# An antibody Fv against a Pleomorphomonas phage tail assembly chaperone

The starting design was an antibody Fv seated against the N-terminus and helices of a phage tail assembly chaperone from unclassified Pleomorphomonas.

Target, possibly a single domain of the protein: MSPGLHLYFDAFADLDKDRPIGLGGIGAIPFTSIDAYARRLGIDAPDDFRMFMQLIQHMDAVLIDDFRRRRPPEK

Starting design: VH: QVQLVQSGAEVKKPGASVKVSCRASGYTSGLVFYHWVRQAPGQGLEWMGWSLPGSDITNYTQKFQGRVTLTTDTSINTAYMELSRLRPDDTAVYYCARTVLGREGSDYFDPWGQGTLVTVSS VL: QSVLTQPPSASGSPGQSVTISCTGTSNDVSLIDYVSWYQHHPGKAPKLMIYEVSKRASGVPDRFSGSKSGNTASLTVSGLQAEDEADYYCNSVSRFLPWVFGGGTKLTVL

The predicted pose of the binder on its target:
């Protein structure tokens, strides 16, 4: 699978809605959410799924890091 | 305005390696992907792959599996393409190009580097 | 073996209009939805003209326009000028295909 980058962005935007949120901020998108989304897209080959997961998790890490930098600590 | 500036032309013998650099000037928010595209003499444009700065994530065509290495150095805003075991048919102008992943669609190349001629001859 | 097919050449006189086609050869109908067009003058970097079929890149004059119909994207250059003489490439990507360029069209201004 060699999808355009817009597909990963669209998937990330949908998955952003399926993350834990709590007192300490936002949590990572669950593996089970990423897995379910990939199945909906028919991403079945192990290497294709690994690429999908890695890109989603990288975008997620960047977003979480940015959120923590901009949000003042609760005291 | 972001500009991509590539390293100079190279002449190589078959079997050698070449490493082309692509330095970005200016800053862009969002996820920036660096792409590499080449054009052999008398041929069209051929996409080779991309790299995502700040990660080890890359994607490239099967044609270059085992011969291409795409890396980035975020401290100097530079992407690198290394092609090993060069053959005469690797003679081409190699371009870097950028996509920025974001809300406004992201599957187009803007800007492009000026290109780097790599000549492989015995 | 490109999955995007372009005519190898096109021509027109100054002030006329020319249309360059880019036709998908795969069953993936979404391929044409993400077409971008690049102008390439020899010895220079390619320049983005149109993205997402019909959106003009910043600084590109209104005489460049893009459209699609069926499995074909089209670039139309109206009011032809001498500087429009260049190679034009369509490019796209889909869920199933790598980033792919059409074979290119050499536009000659007569």
């Amino acid at each position: 699978m060699s999808p355009g980058l817009h597909l990963y962005f669209d998937a990330f935007a949908d998955l952003d809605k399926d993350r834990p949120i709590g007192l300490g901020g936002i949590g990572a998108i669950p593996f089970t959410s990423i897995d379910a989304y990939a199945r909906r897209l028919g991403i079945d080959a192990p290497d294709d799924f690994r690429m999908f997961m890695q890109l989603i998790q990288h975008m997620d890490a960047v977003l979480i890091d940015d959120f923590r930098r901009r949000r003042p600590p609760e005291k | 305005q972001v500009q991509l500036v590539q390293s100079g032309a190279e002449v190589k013998k078959p079997g050698a390696s070449v490493k082309v650099s692509c330095r970005a000037s200016g800053y862009t928010s969002g996820l920036v992907f660096y792409h590499w595209v080449r054009q052999a003499p008398g041929q069209g444009l051929e996409w080779m792959g991309w790299s995502l700065p700040g990660s080890d994530i890359t994607n490239y065509t099967q044609k270059f599996q085992g011969r291409v290495t795409l890396t980035t150095d975020t401290s100097i805003n530079t992407a690198y393409m290394e092609l090993s075991r060069l053959r005469p048919d690797d003679t081409a102008v190699y371009y870097c190009a950028r996509t920025v992943l974001g809300r406004e669609g992201s599957d187009y190349f803007d800007p492009w580097g000026q290109g780097t001629l790599v000549t492989v001859s015995s | 073996q490109s999955v995007l097919t372009q005519p190898p050449s096109a021509s027109g006189s100054p002030g006329q209009s020319v249309t360059i086609s880019c036709t998908g050869t795969s069953n993936d109908v979404s391929l044409i939805d993400y077409v971008s067009w690049y102008q390439h003058h020899p010895g220079k970097a390619p320049k983005l003209m149109i993205y997402e079929v019909s959106k003009r890149a910043s600084g590109v004059p209104d005489r460049f326009s893009g459209s699609k119909s069926g499995n074909t994207a089209s670039l139309t250059v109206s009011g032809l000028q001498a500087e429009d003489e260049a190679d034009y490439y369509c490019n796209s990507v889909s869920r199933f295909l790598p980033w792919v360029f059409g074979g290119g069209t050499k536009l000659t201004v007569l």

All structures and binding changes here were computed, not measured. Numbering is sequential along each chain, rather than by an antibody scheme.

Heavy-chain L31, F33, W50, L52, I57, N59 and L101 covered a mostly hydrophobic target surface made of L5, F9, M51, Q54, L55, H58 and M59. Heavy-chain D107 hydrogen-bonded to the target at L5 and H6. Nearby, light-chain Y34, V93 and W99 gathered around target G4 to H6, while light-chain R95 reached the backbone of target L41. Each round mutated the current lead, the best design so far, and was compared with it.

## The heavy chain over target L5 and F9

Round 1 combined heavy-chain F33D and G102P, and predicted binding was greatly reduced. Heavy-chain F33 had rested on target L5 and L55, while G102, in CDR-H3, only grazed target F9. The variant could not be placed reliably. A charge against leucines is usually costly, and proline restricts a loop, so either mutation could have been responsible.

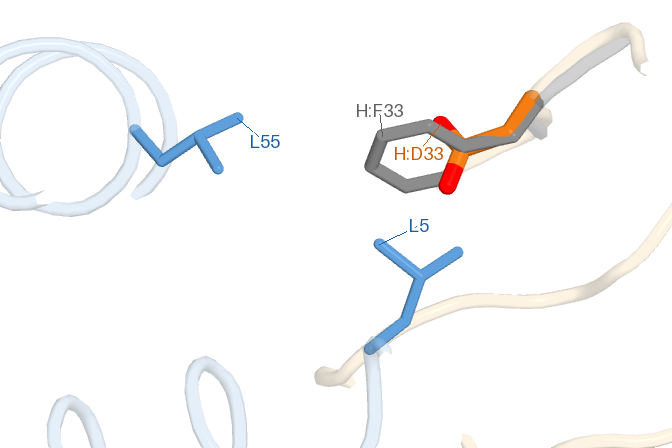
Heavy-chain F33D overlaid on the earlier pose near target L5 and L55, with the old side chain gray, the new one orange and target residues blue. Throughout, dashed lines are the polar contacts of just the one model drawn; only those that persist from model to model count as bonds in the text.

Round 2 tried heavy-chain F33V and G102S, and the modelled interaction got stronger. The valine kept target L5 but no longer reached L55, and the serine still just brushed target F9. Elsewhere, heavy-chain L31 picked up target V62, and heavy-chain S106 settled against target L5 and H6. A smaller hydrophobic residue may have let neighboring loops sit better, though the mutations cannot be credited separately. Both were carried forward.

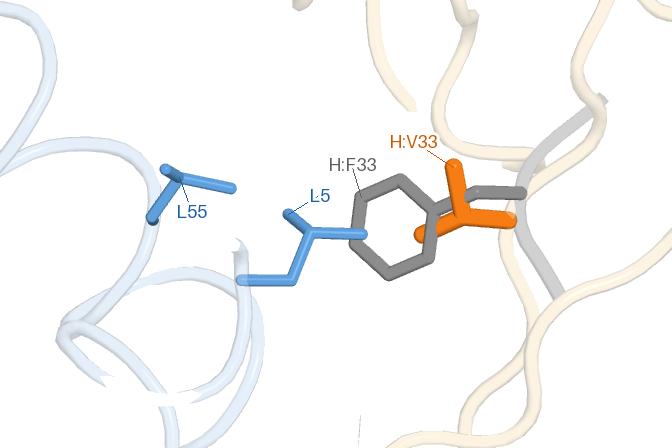
Heavy-chain F33V beside target L5 and L55.

## Around target G4 and H6, and out to L55

Light-chain Y34S, in round 3, ranked far lower. The CDR-L1 tyrosine had both packed against target H6 and hydrogen-bonded to it, whereas serine made no lasting contact. Heavy-chain S106 also lost its hold on target L5 and H6. Serine retains a hydroxyl, but probably lacked the reach to use it.

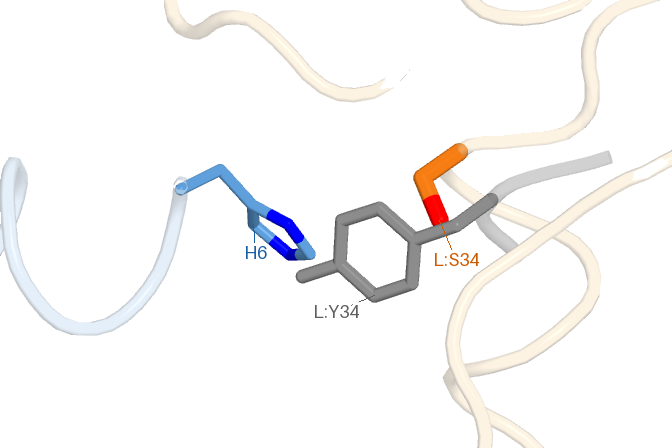
Light-chain Y34S beside target H6.

Round 4 paired heavy-chain S102T with D107S, and the predicted effect was strongly negative. No dependable pose emerged. Heavy-chain S102 had scarcely met target F9, but D107 had hydrogen-bonded to the backbone of target L5 and H6 and to the histidine side chain. That made the aspartate the likelier loss, although this round could not separate them.

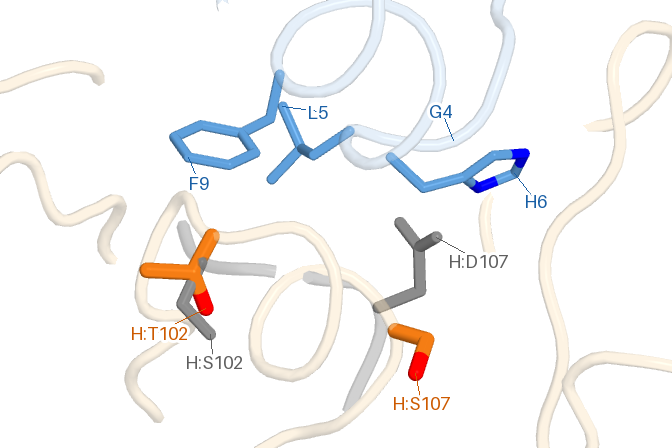
Heavy-chain D107S and S102T overlaid on the earlier pose, with target G4, L5, H6 and F9.

In round 5, heavy-chain I57R together with light-chain V93R was predicted to weaken binding sharply. The isoleucine, in CDR-H2, had lain on target Q54 and L55, and the valine, in CDR-L3, on target G4. Each compact hydrophobic side chain became a long, charged one. With the resulting pose uncertain, neither could be singled out.

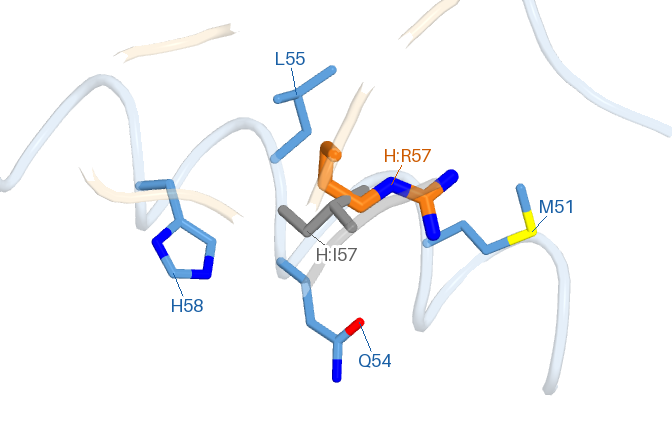
Heavy-chain I57R among target M51, Q54, L55 and H58.

Round 6 made light-chain Y34V, and predicted binding was reduced. Like serine, valine failed to stay in touch with target H6. Heavy-chain D107 also lost its packing on target G4 and its bond to the L5 backbone. Neither a small polar nor a small hydrophobic residue had replaced tyrosine, suggesting that the long aromatic side chain mattered.

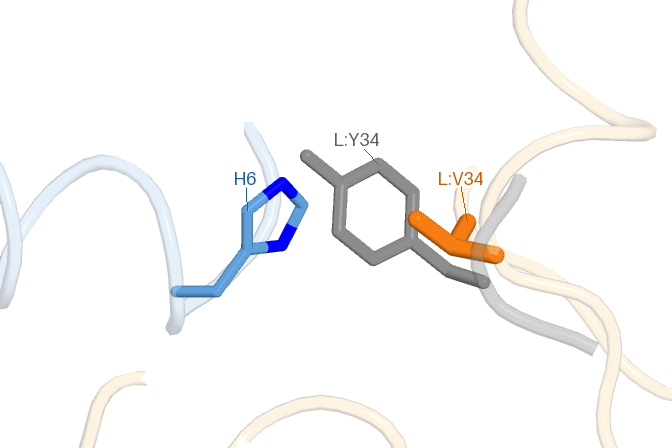
Light-chain Y34V next to target H6.

With heavy-chain D107G in round 7, the modelled interaction got much weaker, and the complex had no trustworthy arrangement. Glycine removed the carboxylate that had engaged target L5 and H6. These residues lie at the start of a helix, where exposed backbone NH groups welcome an acidic partner, so the aspartate plausibly served as a helix cap.

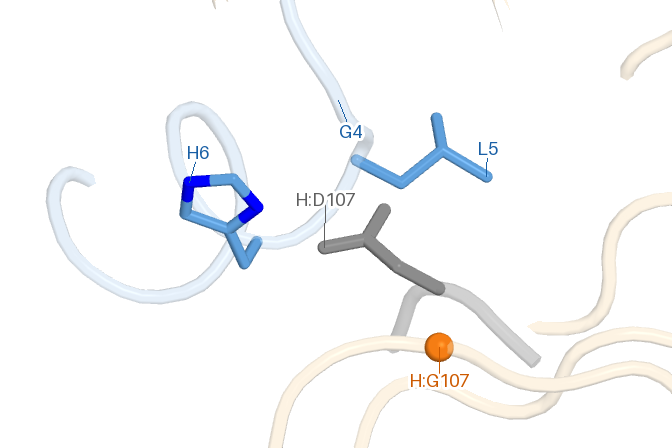
Heavy-chain D107G overlaid on the earlier pose, with target G4, L5 and H6.

Round 8 introduced light-chain V93H, which ranked lower. Histidine packed on target G4 as valine had. However, heavy-chain D107 lost both that glycine and its bond to the target L5 backbone, and heavy-chain L101 traded target F9 for M59. The larger, more polar ring may have disturbed the fit around the helix start.

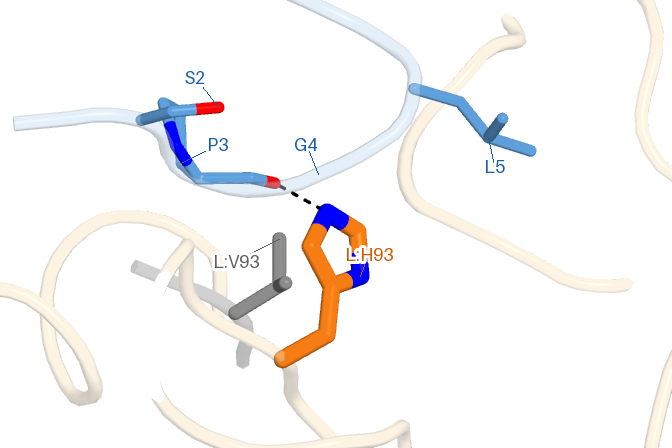
Light-chain V93H near target S2, P3, G4 and L5.

## CDR-L3 and CDR-H1

The predicted effect of light-chain S94K, in round 9, was positive. Serine had skimmed target S2, P3 and G4, and lysine only skimmed P3. The gains lay in CDR-H3: the backbones of heavy-chain V100 and S102 hydrogen-bonded to target H6, and heavy-chain D107 bonded to target S2, while heavy-chain S106 gave up its packing. Any benefit from lysine therefore seemed indirect. It joined the current lead.

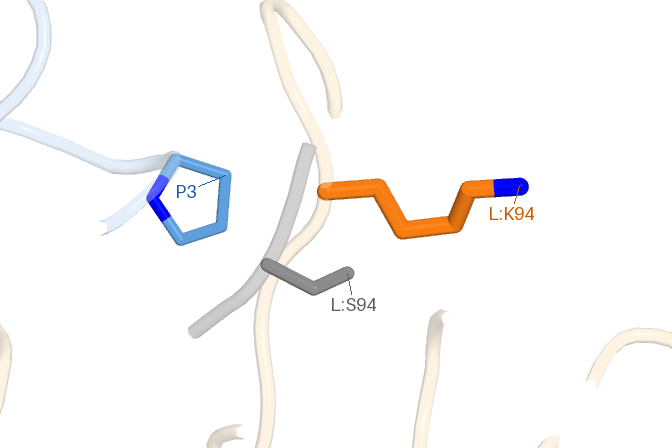
Light-chain S94K beside target P3.

Round 10 tested heavy-chain L31F, and predicted binding improved. In the current lead, this CDR-H1 leucine touched target F9 and M59. Phenylalanine kept both and extended to V62, probably because its broad ring covered more of the hydrophobic patch. The bonds to target H6 also rearranged: the heavy-chain G105 backbone gained one, while heavy-chain V100 and D107 lost theirs to the histidine side chain. The mutation was kept.

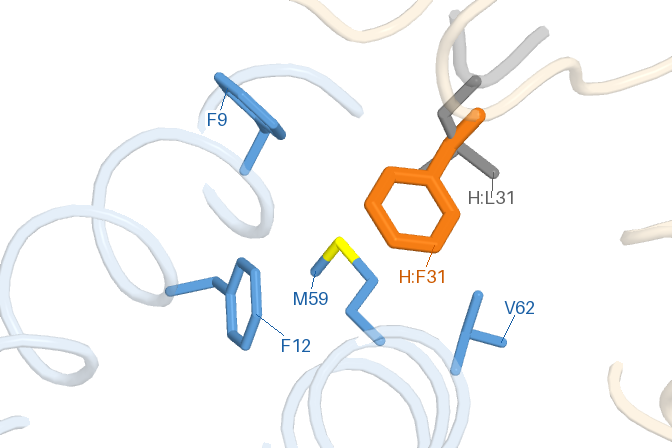
Heavy-chain L31F among target F9, F12, M59 and V62.

Light-chain R95K was predicted to weaken binding in round 11. Arginine and lysine both packed on target L7 and hydrogen-bonded to the backbone of target L41, so the contacts did not explain the difference. Arginine's flat guanidinium group may have offered better bonding geometry.

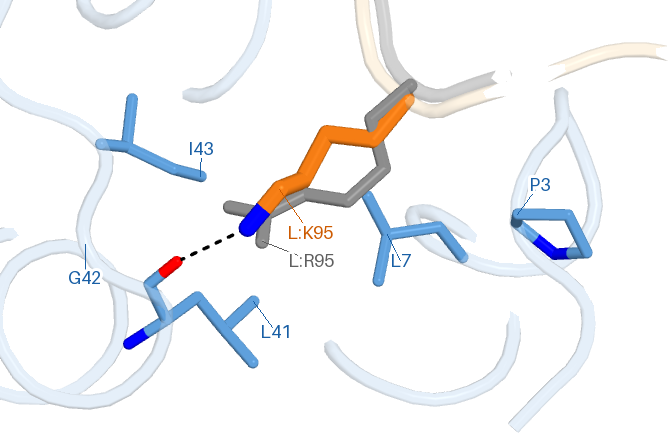
Light-chain R95K with target P3, L7, L41, G42 and I43.

Round 12 brought light-chain K94T, and the variant ranked much lower. Where lysine had only brushed target P3, threonine formed a backbone-to-backbone hydrogen bond with G4, and light-chain L97 gained target G4, L5 and Y8. Meanwhile, heavy-chain W50 lost target L5, and heavy-chain L101 and S102 lost their contacts with target H6. The closer light-chain approach apparently came at the heavy chain's expense.

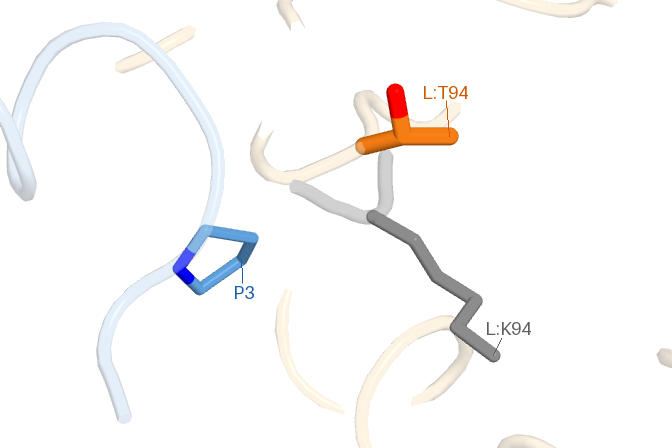
Light-chain K94T near target P3.

The modelled interaction got weaker with light-chain P98E in round 13. Neither residue was in sustained contact with the target, yet the pose moved. Heavy-chain R103 gained a salt bridge to target D14, but heavy-chain W50 lost target L55, and heavy-chain L101 and G105 lost target H6. Proline may have been holding CDR-L3 in a useful shape.

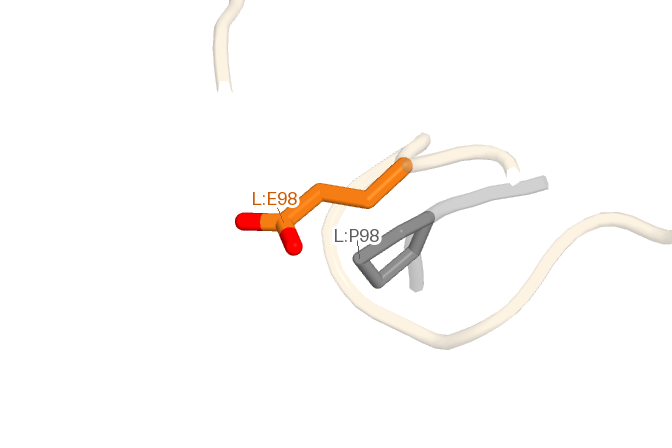
Light-chain P98E, with no target residue close enough to be drawn.

## CDR-H3 and CDR-L3 at the target's N-terminus

Round 14 made heavy-chain T99R, and predicted binding fell steeply. The threonine, at the base of CDR-H3, had only lightly touched target L5, and the arginine variant found no reliable placement. A large charged residue was probably hard to accommodate beside that leucine, which was already surrounded by hydrophobic binder residues.

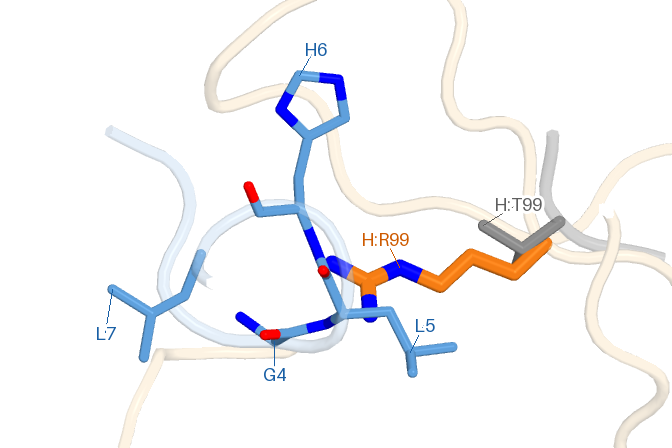
Heavy-chain T99R overlaid on the earlier pose, with target G4, L5, H6 and L7.

Heavy-chain D107A, in round 15, had a large negative predicted effect. By then the aspartate hydrogen-bonded to target S2 and to the backbone of G4, L5 and H6. Alanine's methyl group can make none of those bonds, and the pose became uncertain, as it had with glycine and the serine-containing pair. This supported a specific need for the carboxylate.

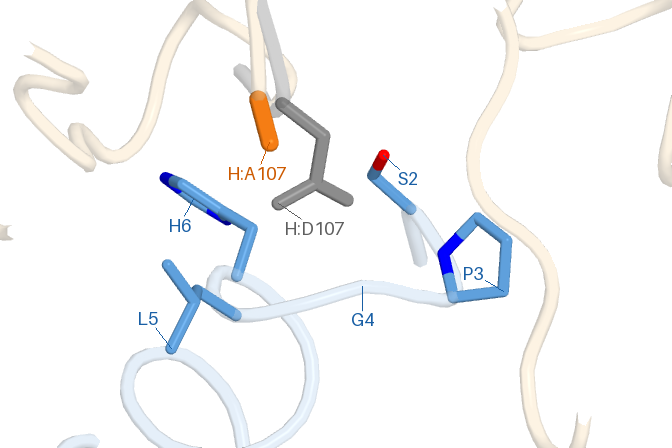
Heavy-chain D107A overlaid on the earlier pose, with target S2 through H6.

Round 16 tried heavy-chain S102T alone, and predicted binding was essentially unchanged. Both residues bonded to target H6 through their backbone, which may be why the extra methyl mattered little. A new salt bridge from heavy-chain R103 to target D14 brought no net gain, and serine stayed. The result pointed toward D107S as the problem in round 4, albeit in a different background.

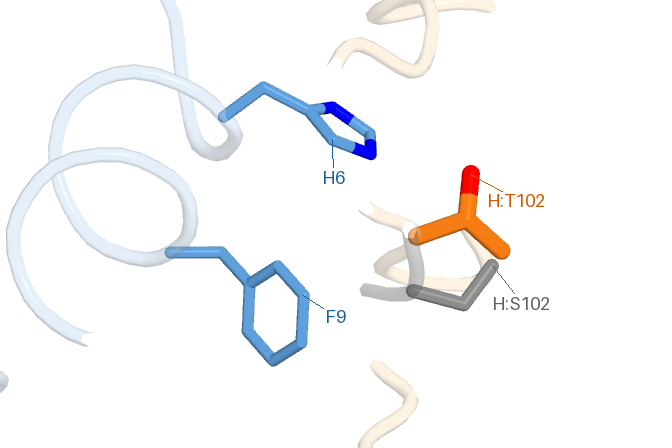
Heavy-chain S102T beside target H6 and F9.

In round 17, light-chain V93N ranked far below the current lead. Valine had sat against target G4, while the asparagine variant gave no credible pose to inspect. Asparagine is close to valine in size, so together with the histidine result, this suggested that the spot favored a nonpolar side chain as well as a compact one.

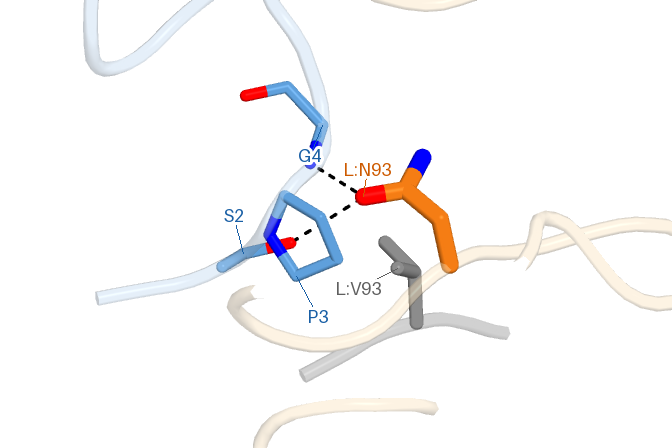
Light-chain V93N near target S2, P3 and G4.

Round 18 restored the starting residue with light-chain K94S, which was predicted to weaken binding substantially. Serine again grazed target S2, P3 and G4, where lysine had grazed only P3. Despite new hydrogen bonds elsewhere, heavy-chain W50 lost target M51, and heavy-chain L101 and S102 lost target H6. As with threonine, removing lysine seemed to unsettle the heavy chain, though the contacts did not show how.

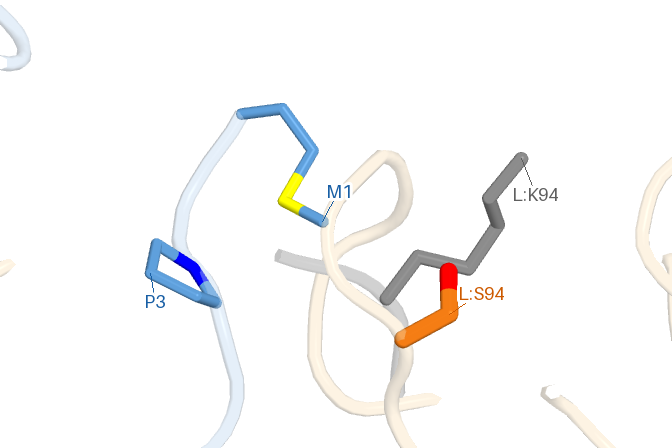
Light-chain K94S with target M1 and P3.

## The whole interface

The best design was the one from round 10, carrying heavy-chain L31F, F33V and G102S and light-chain S94K. It ranked far higher than the start, and its interface was predicted with confidence.

Final design: VH: QVQLVQSGAEVKKPGASVKVSCRASGYTSGFVVYHWVRQAPGQGLEWMGWSLPGSDITNYTQKFQGRVTLTTDTSINTAYMELSRLRPDDTAVYYCARTVLSREGSDYFDPWGQGTLVTVSS VL: QSVLTQPPSASGSPGQSVTISCTGTSNDVSLIDYVSWYQHHPGKAPKLMIYEVSKRASGVPDRFSGSKSGNTASLTVSGLQAEDEADYYCNSVKRFLPWVFGGGTKLTVL

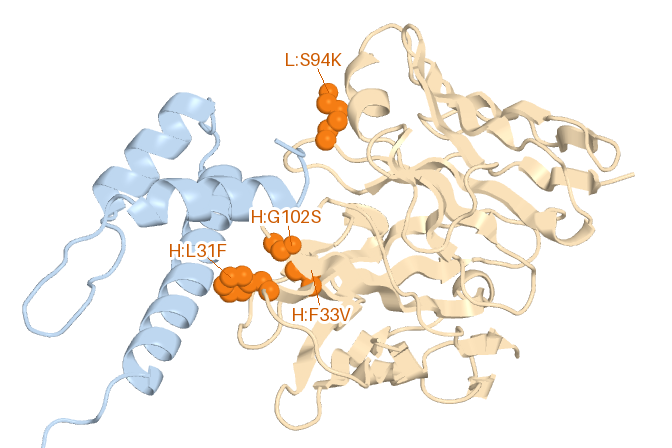
The final complex, with the target pale blue, the binder pale orange and side chains that differ from the start as orange spheres.

The predictions favored a binder that gripped the start of the target's first helix. That meant aspartate at heavy-chain 107, bonding to target S2 and the G4 to H6 backbone, with the CDR-H3 backbone engaging target H6. Alongside it, they favored a compact hydrophobic valine at light-chain 93 against target G4, and tyrosine at light-chain 34, which in the final model lay against target M1 to P3.

On the hydrophobic face, the predictions favored phenylalanine at heavy-chain 31 over target F9, M59 and V62. Heavy-chain V33, W50, L52, I57 and L101 and light-chain W99 completed the cover, though none was tested alone. Arginine was preferred to lysine at light-chain 95, facing target L7 and L41. Light-chain K94 and P98 mattered despite little or no direct contact, while heavy-chain 102 accepted serine or threonine.

The changes to avoid, by these predictions, were removing the heavy-chain 107 carboxylate, shrinking light-chain Y34, making light-chain 93 polar, and placing charges beside target L5, as at heavy-chain 99. A new hydrogen bond or salt bridge did not pay off when it came with a looser heavy-chain hold on target H6 and the hydrophobic face.